Mutating a nanobody against an SRPBCC domain-containing protein

The target is an SRPBCC domain-containing protein from Alphaproteobacteria.

Target sequence: MTDIRKIENPFFVKVERDFDASVETVFDAWLDGKNVGNWLFATPDGIMKEVDVDPREGGRFIIGEQRGEEYARHVGRYHLIDKPKKIIFSYYYETGDEDELESNVVIEFKATEQGCSIILTHEMDDVYAEYEESAINGWTMIFDGLDAIL

Starting nanobody, numbered sequentially along the chain: QVQLVESGGGLVQAGDSLRLSCAASGRLAGPVIVGWFRQALGKEREFVAVIRWSGGSTYYTDSVKGRFTISRDNAKNTVYLQMNSLKPEDTAVYYCARWIDVRDGLFRDAPDKIYWGQGTQVTVSS

Structure prediction before any mutation:
């Protein structure tokens, strides 16, 4: 946990979601390099082109999707993988500029009577605070995609 | 709420130089883009120059390339437009604008959130 990059001016988005799958199934979906590109950072009209996942602490991931003429490339690193309770990763959106603002994602998993509950906390630079609703919408859509593959 | 304050406009002769400043009240960081636009009397507002805060990448409209330079001062939270070899056709109200690149696949239904300054008049007499 001590490897997480400090964000000097943090802003937080928190999204909670229940799933009808076991905590182990939901947890493993985040780390499954065969299928994670079907839902994580996927968009309805996009074509996923790069899915390269090293699912270990210190491991890197790349999830790149072609969206019309724009290529959306997400480059991340796992900081904590505490199965089946918690995942921490960081990522940035690659635009070719040198100083991309990296953000941190904390995912907490809890077993429920119906399956699993996720609490996701996304820590970003507060320059993004005015886009809070858009970030919530984005995670909600990502979670809809996860639910569809479970 | 971001506020932008332009300064440095005025009346000059053709061939002169002028430097515009845009001071921002909000912190400028990574994905922030600051740009200069101009609107001549009876015309639509047109793009002049932009700078991406991260990396400092710049783009210019063709009519100002080689004459105008956009730059930033991180410590002063300020963007400049150095305008050299001014021509009468550069006469316009110059506006500073700031927005964020929200192309990250996370952001959905992101509205355009462009913050505009009040503008500063540049008049170039022949």
């Amino acid at each position: 946990m001590t490897d997480i990059r400090k964000i000097e001016n943090p802003f937080f988005v928190k999204v909670e979601r229940d799933f009808d799958a076991s905590v182990e199934t939901v947890f493993d979906a985040w780390l499954d390099g065969k299928n994670v590109g079907n839902w994580l950072f996927a968009t309805p009209d996009g074509i996923m082109k790069e899915v390269d996942v090293d699912p270990r602490e210190g491991g890197r991931f790349i999830i790149g999707e072609q969206r019309g003429e724009e290529y959306a490339r997400h480059v991340g690193r796992y900081h904590l993988i505490d199965k089946p309770k918690k995942i921490i990763f960081s990522y940035y959106y690659e635009t070719g500029d040198e100083d991309e603002l990296e953000s941190n994602v904390v995912i907490e998993f809890k077993a429920t009577e119906q399956g699993c509950s996720i609490i996701l906390t996304h820590e970003m630079d507060d320059v993004y605070a005015e886009y809070e609703e858009s970030a919530i919408n984005g995670w909600t859509m990502i979670f809809d995609g996860l639910d569809a593959i479970l | 709420q971001v506020q932008l304050v332009e300064s440095g406009g005025g009346l000059v002769q053709a061939g002169d130089s002028l430097r515009l400043s845009c001071a921002a009240s909000g912190r400028l960081a990574g994905p922030v883009i600051v740009g200069w636009f101009r609107q001549a009397l009876g015309k639509e507002r047109e793009f002049v120059a932009v700078i991406r805060w991260s990396g400092g990448s710049t783009y210019y409209t063709d009519s100002v390339k080689g004459r105008f330079t956009i730059s930033r001062d991180n410590a002063k939270n300020t963007v400049y437009l150095q305008m050299n070899s001014l021509k009468p056709e550069d006469t316009a109200v110059y506006y500073c604008a700031r927005w964020i690149d929200v192309r990250d696949g996370l952001f959905r239904d992101a509205p355009d959130k462009i913050y505009w300054g009040q503008g500063t008049q540049v008049t170039v007499s022949s």

All structures and changes in binding described here are predictions, and none has been measured.

Variant 1. L106R+R108N alters CDR3, where Leu106 lies against target Ala135, Gly138 and Trp139, and Arg108 touches target Thr43 and Met141 while hydrogen bonding to Ala42 and Ser134. Predicted affinity falls sharply, leaving the starting design as the current lead. Arg106 hydrogen bonds to target Tyr91 and His122, but Asn108 only grazes the surface. Both a charge in a largely nonpolar site and the lost Arg108 contacts may contribute.

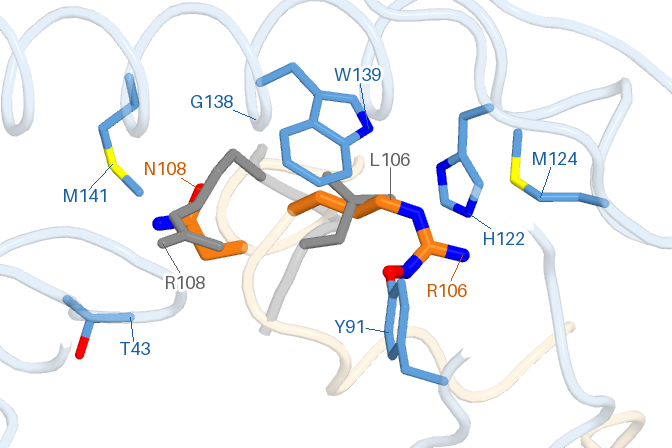
L106R+R108N near target Thr43, Tyr91, His122 and Trp139, with old side chains gray, new ones orange and target residues blue. These views use one predicted model apiece and draw its polar contacts as dashes; the text goes by what most predictions agree on, which may be fewer bonds.

Variant 2. L106T+Y115F replaces the same leucine and CDR3 Tyr115, which hydrogen bonds to target Glu130. The pair is predicted to be harmless but brings no gain and is dropped. Thr106 meets target Phe41, His122 and Trp139 and bonds to Tyr91, perhaps offsetting the hydrogen bond that Phe115 cannot make.

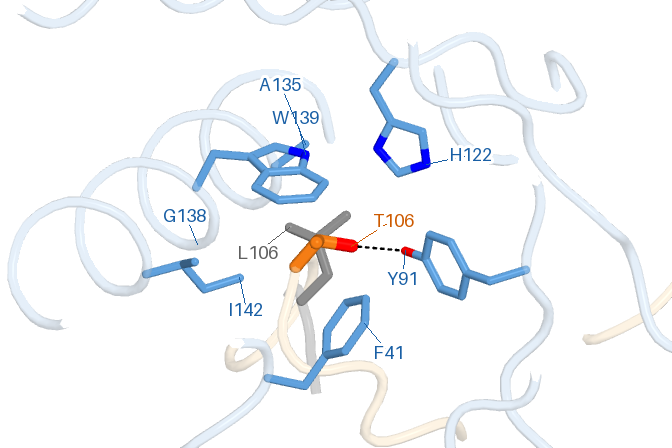
L106T among target Phe41, Tyr91, His122 and Trp139.

Variant 3. S54R changes a CDR2 serine that hydrogen bonds to the backbone of target Asp99. Predicted affinity holds steady, and the current lead stays. Arg54 keeps that bond and touches target Leu101, but forms no salt bridge with this acidic loop, which may explain why its charge adds little.

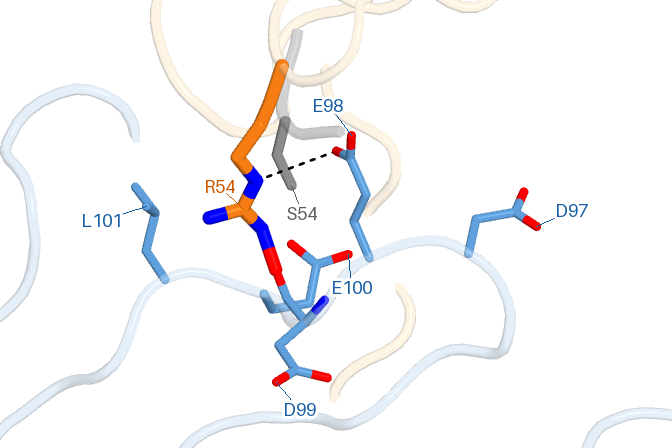
S54R beside the target stretch from Asp97 to Leu101.

Variant 4. In CDR3, I100T+P111L replaces Ile100, nestled against target Val127, Tyr128 and Tyr131, and Pro111, which skims target Tyr131 and Ser134. The combination is predicted to be harmful and is discarded. Thr100 loses target Val127, while Leu111 remains peripheral. A smaller, polar residue probably covers this hydrophobic patch less well, though removing the proline could also loosen the loop.

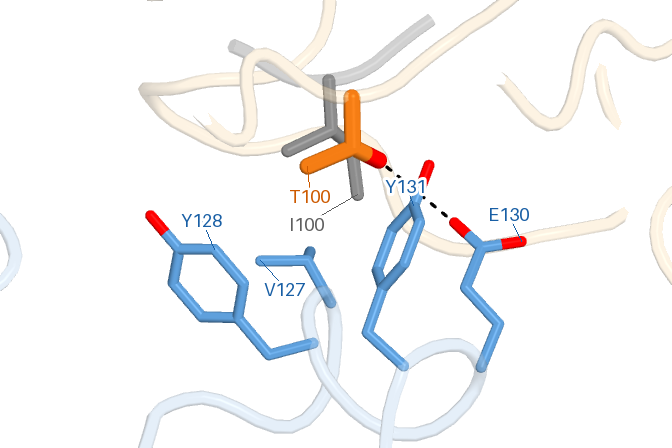
I100T with target Val127, Tyr128 and Tyr131.

Variant 5. S57G+R103K changes CDR2 Ser57, which has no lasting target contact, and CDR3 Arg103, which lies along target Glu70 and Tyr93. Predicted binding is essentially unchanged, so neither mutation is kept. Lys103 preserves both contacts and the backbone hydrogen bond to target Tyr93, suggesting that either long, basic side chain serves.

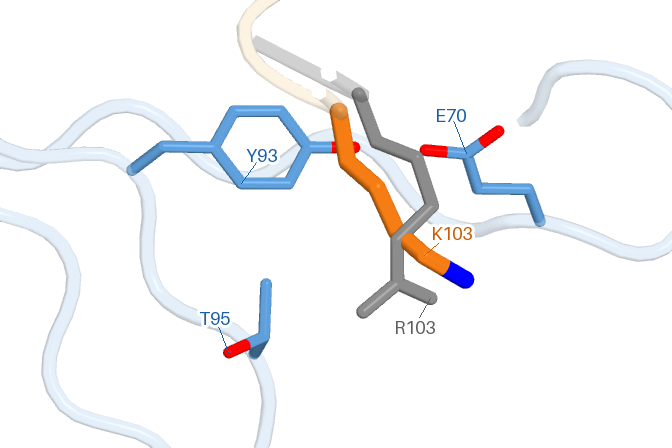
R103K next to target Glu70, Tyr93 and Thr95.

Variant 6. G105R+L106R replaces CDR3 Gly105, which brushes target Arg67, His74 and Tyr93, and the leucine against target Trp139. Predicted affinity falls, and the current lead stands. Arg105 sits close to target Arg67, Arg106 trades the leucine's packing for a bond to target His122, and binder Asp104 loses target Tyr91. Charge repulsion and lost packing are both plausible causes.

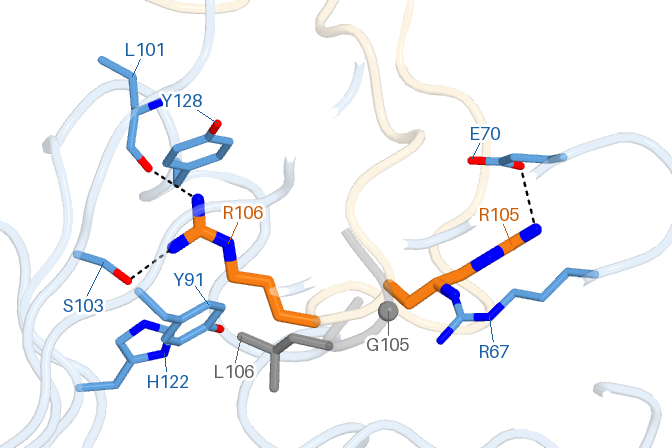
G105R+L106R near target Arg67, Tyr91 and His122.

Variant 7. S54L removes the serine hydroxyl at the position bonded to target Asp99. The prediction is neutral, and the serine stays. Leu54 rests against target Asp99 without a hydrogen bond, so that bond seems dispensable.

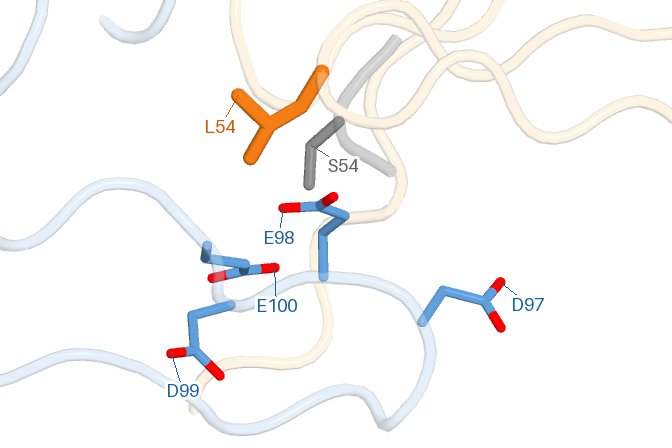
S54L beside target Asp97, Glu98, Asp99 and Glu100.

Variant 8. G30N+R103W changes CDR1 Gly30, in slight contact with target Leu101, and the arginine beside target Glu70 and Tyr93. The variant is set aside because predicted affinity falls. Asn30 bonds to the backbone of target Asp99, but Trp103 no longer packs against target Tyr93, and binder Pro31, Arg52 and Val102 lose contacts. Either the bulky, uncharged ring or the loss of a flexible glycine may shift the loops.

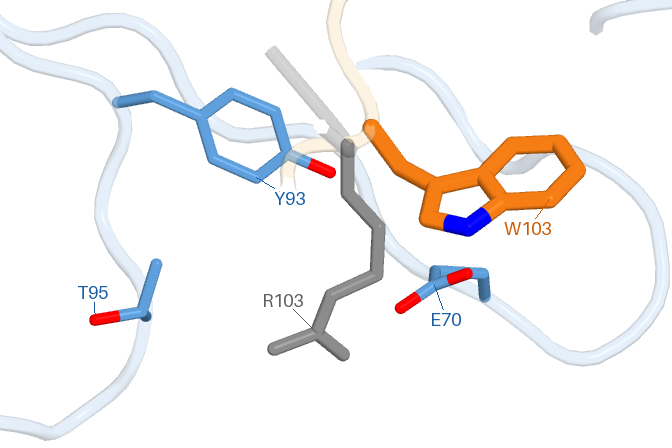
R103W with target Glu70, Tyr93 and Thr95.

Variant 9. P31V replaces a CDR1 proline touching target Leu101, Val127 and Tyr128. It is predicted to be harmless, without displacing the current lead. Val31 retains target Leu101 and Tyr128, so another compact nonpolar residue appears adequate.

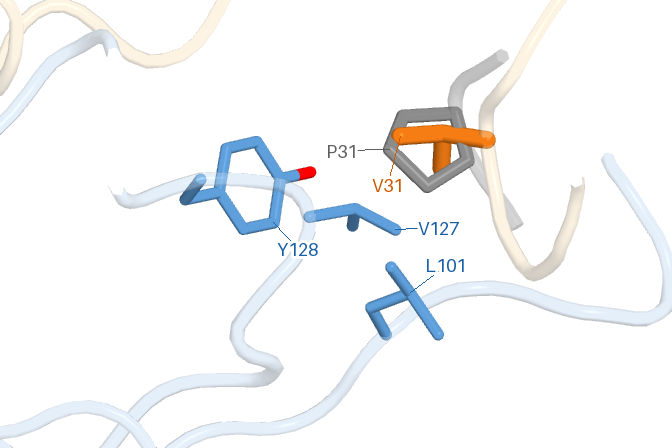
P31V against target Leu101, Val127 and Tyr128.

Variant 10. I100L+K113Q changes the isoleucine on the target's hydrophobic patch and CDR3 Lys113, which touches target Tyr131 and bonds to the Glu130 backbone. Predicted affinity hardly moves, and the pair is dropped. Leu100 covers target Val127, Glu130 and Tyr131, Gln113 makes only faint contact, and binder Tyr115 loses target Glu130. These polar contacts appear to matter little, provided the patch stays covered.

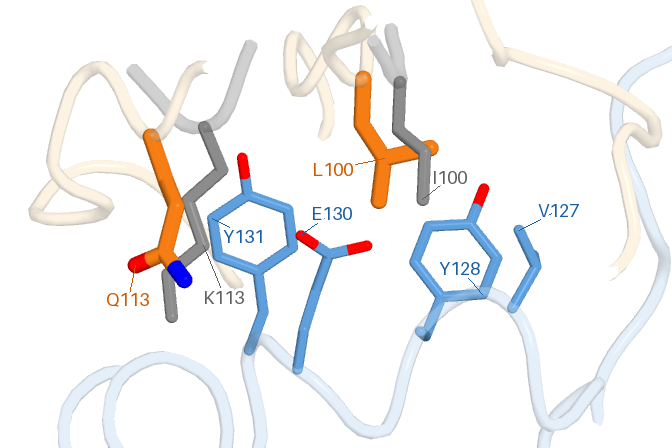
I100L+K113Q near target Val127, Tyr128, Glu130 and Tyr131.

Variant 11. V102L lengthens a CDR3 side chain that leans on target Tyr131. The mutation is predicted to be helpful, and this variant becomes the current lead. Leu102 reaches target Tyr128 as well as Tyr131, probably burying more aromatic surface.

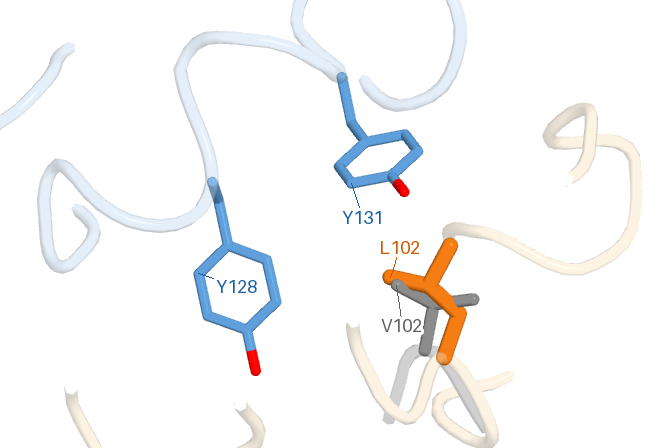
V102L beside target Tyr128 and Tyr131.

Variant 12. A110L enlarges a CDR3 alanine that also rests on target Tyr131. Against the current lead, predicted affinity falls, so the alanine stays. Leu110 loses that contact and merely skims target Ser134, suggesting that it cannot fit where the methyl group does.

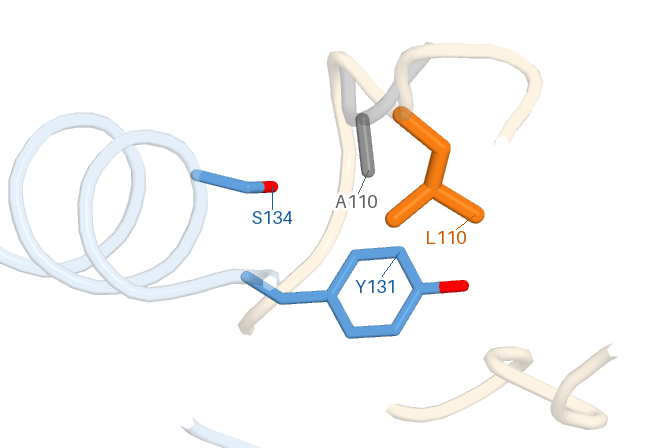
A110L near target Tyr131 and Ser134.

Variant 13. I33Y+G105S changes CDR1 Ile33, which makes no persistent target contact, and Gly105, whose backbone bonds to target His74 in the current lead. Predicted affinity rises, and both mutations are carried forward. Ser105 keeps that bond and adds hydrogen bonds to target Arg67 and the Phe41 backbone, although binder Leu102 loses target Tyr128. The small hydroxyl plausibly suits this polar site. Tyr33 also lacks persistent contact, but an indirect contribution cannot be excluded.

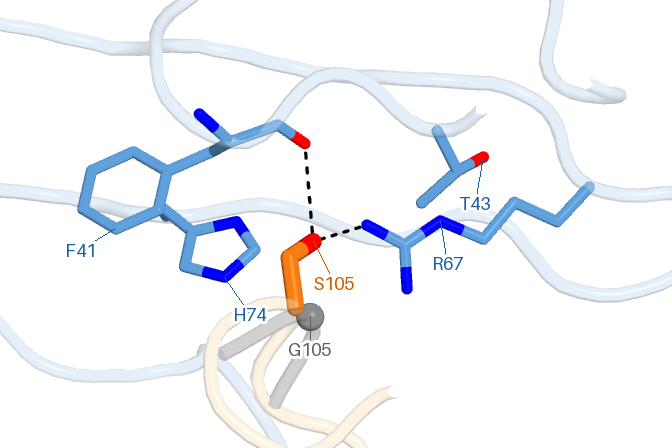
G105S among target Phe41, Arg67 and His74.

Variant 14. A29V+D109Y replaces CDR1 Ala29, at the fringe of target Asp125 and Val127, and CDR3 Asp109, which has no stable target partner. The pair is predicted to be helpful and joins the current lead. Val29 settles against target Val127, and Tyr109 against target Pro44 and Met141. Added nonpolar contact is the likely reason, though the share of each mutation is unknown.

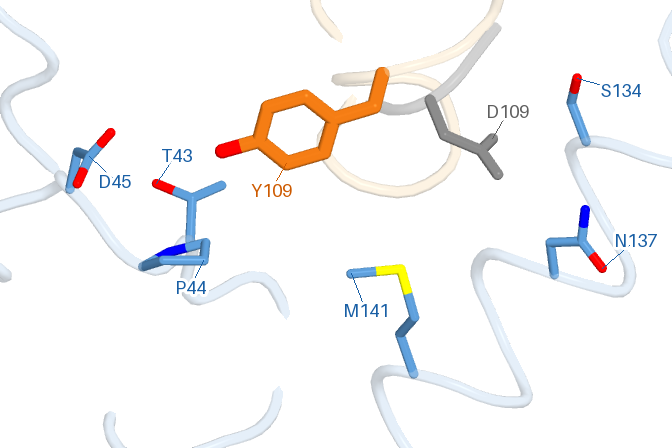
D109Y near target Pro44, Asp45 and Met141.

Variant 15. P31L+R98K changes Pro31, now against target Leu101 and Tyr128, and CDR3 Arg98, which forms a salt bridge with target Glu130. Together they are predicted to be harmful, and neither is kept. Leu31 adds contact with target Val127, but Lys98 disengages from the target. The lost salt bridge is a likely cause, although the larger residue at binder position 31 may also cost something.

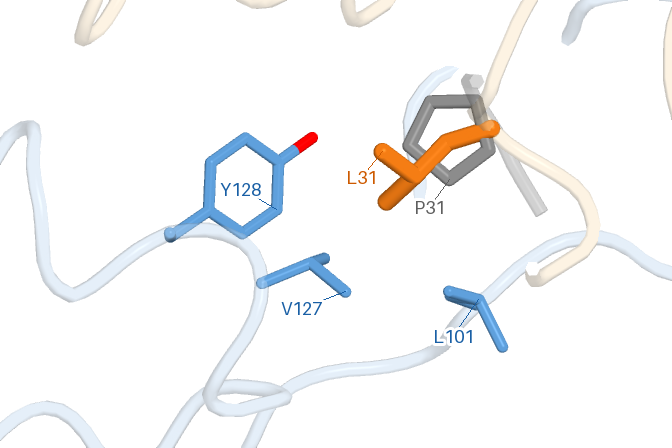
P31L with target Leu101, Val127 and Tyr128.

The best design overall carries A29V+I33Y+V102L+G105S+D109Y. It is predicted to bind far better than the starting nanobody, with a confidently modelled interface.

Final sequence: QVQLVESGGGLVQAGDSLRLSCAASGRLVGPVYVGWFRQALGKEREFVAVIRWSGGSTYYTDSVKGRFTISRDNAKNTVYLQMNSLKPEDTAVYYCARWIDLRDSLFRYAPDKIYWGQGTQVTVSS

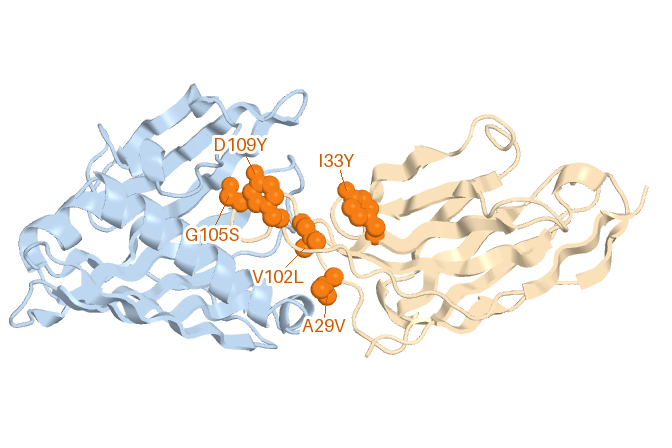
The final complex, with the target pale blue, the binder pale orange and side chains that differ from the start as orange spheres.

The predictions favor an interface carried mainly by CDR3, with closely fitted nonpolar side chains. Around target Val127, Tyr128 and Tyr131, the binder is best served by isoleucine or leucine at 100, leucine at 102 and a small alanine at 110, supported by Val29, a compact residue at 31 and the unvaried Phe107. Binder Leu106 covers target Trp139, and binder Tyr109 extends the contact to target Pro44 and Met141.

Among polar positions, the favored binder has serine at 105 facing target Arg67 and His74, arginine at 98 paired with target Glu130, and arginine or lysine at 103. Binder Arg27 and Asp104 also make polar contacts, though their importance is untested, while position 54 tolerates quite different side chains.

On the binder, the predictions argue against leucine at 110. They also disfavor arginine at 105 or 106, asparagine at 108, threonine at 100, tryptophan at 103 and lysine at 98, with less certainty because each appears only alongside another mutation.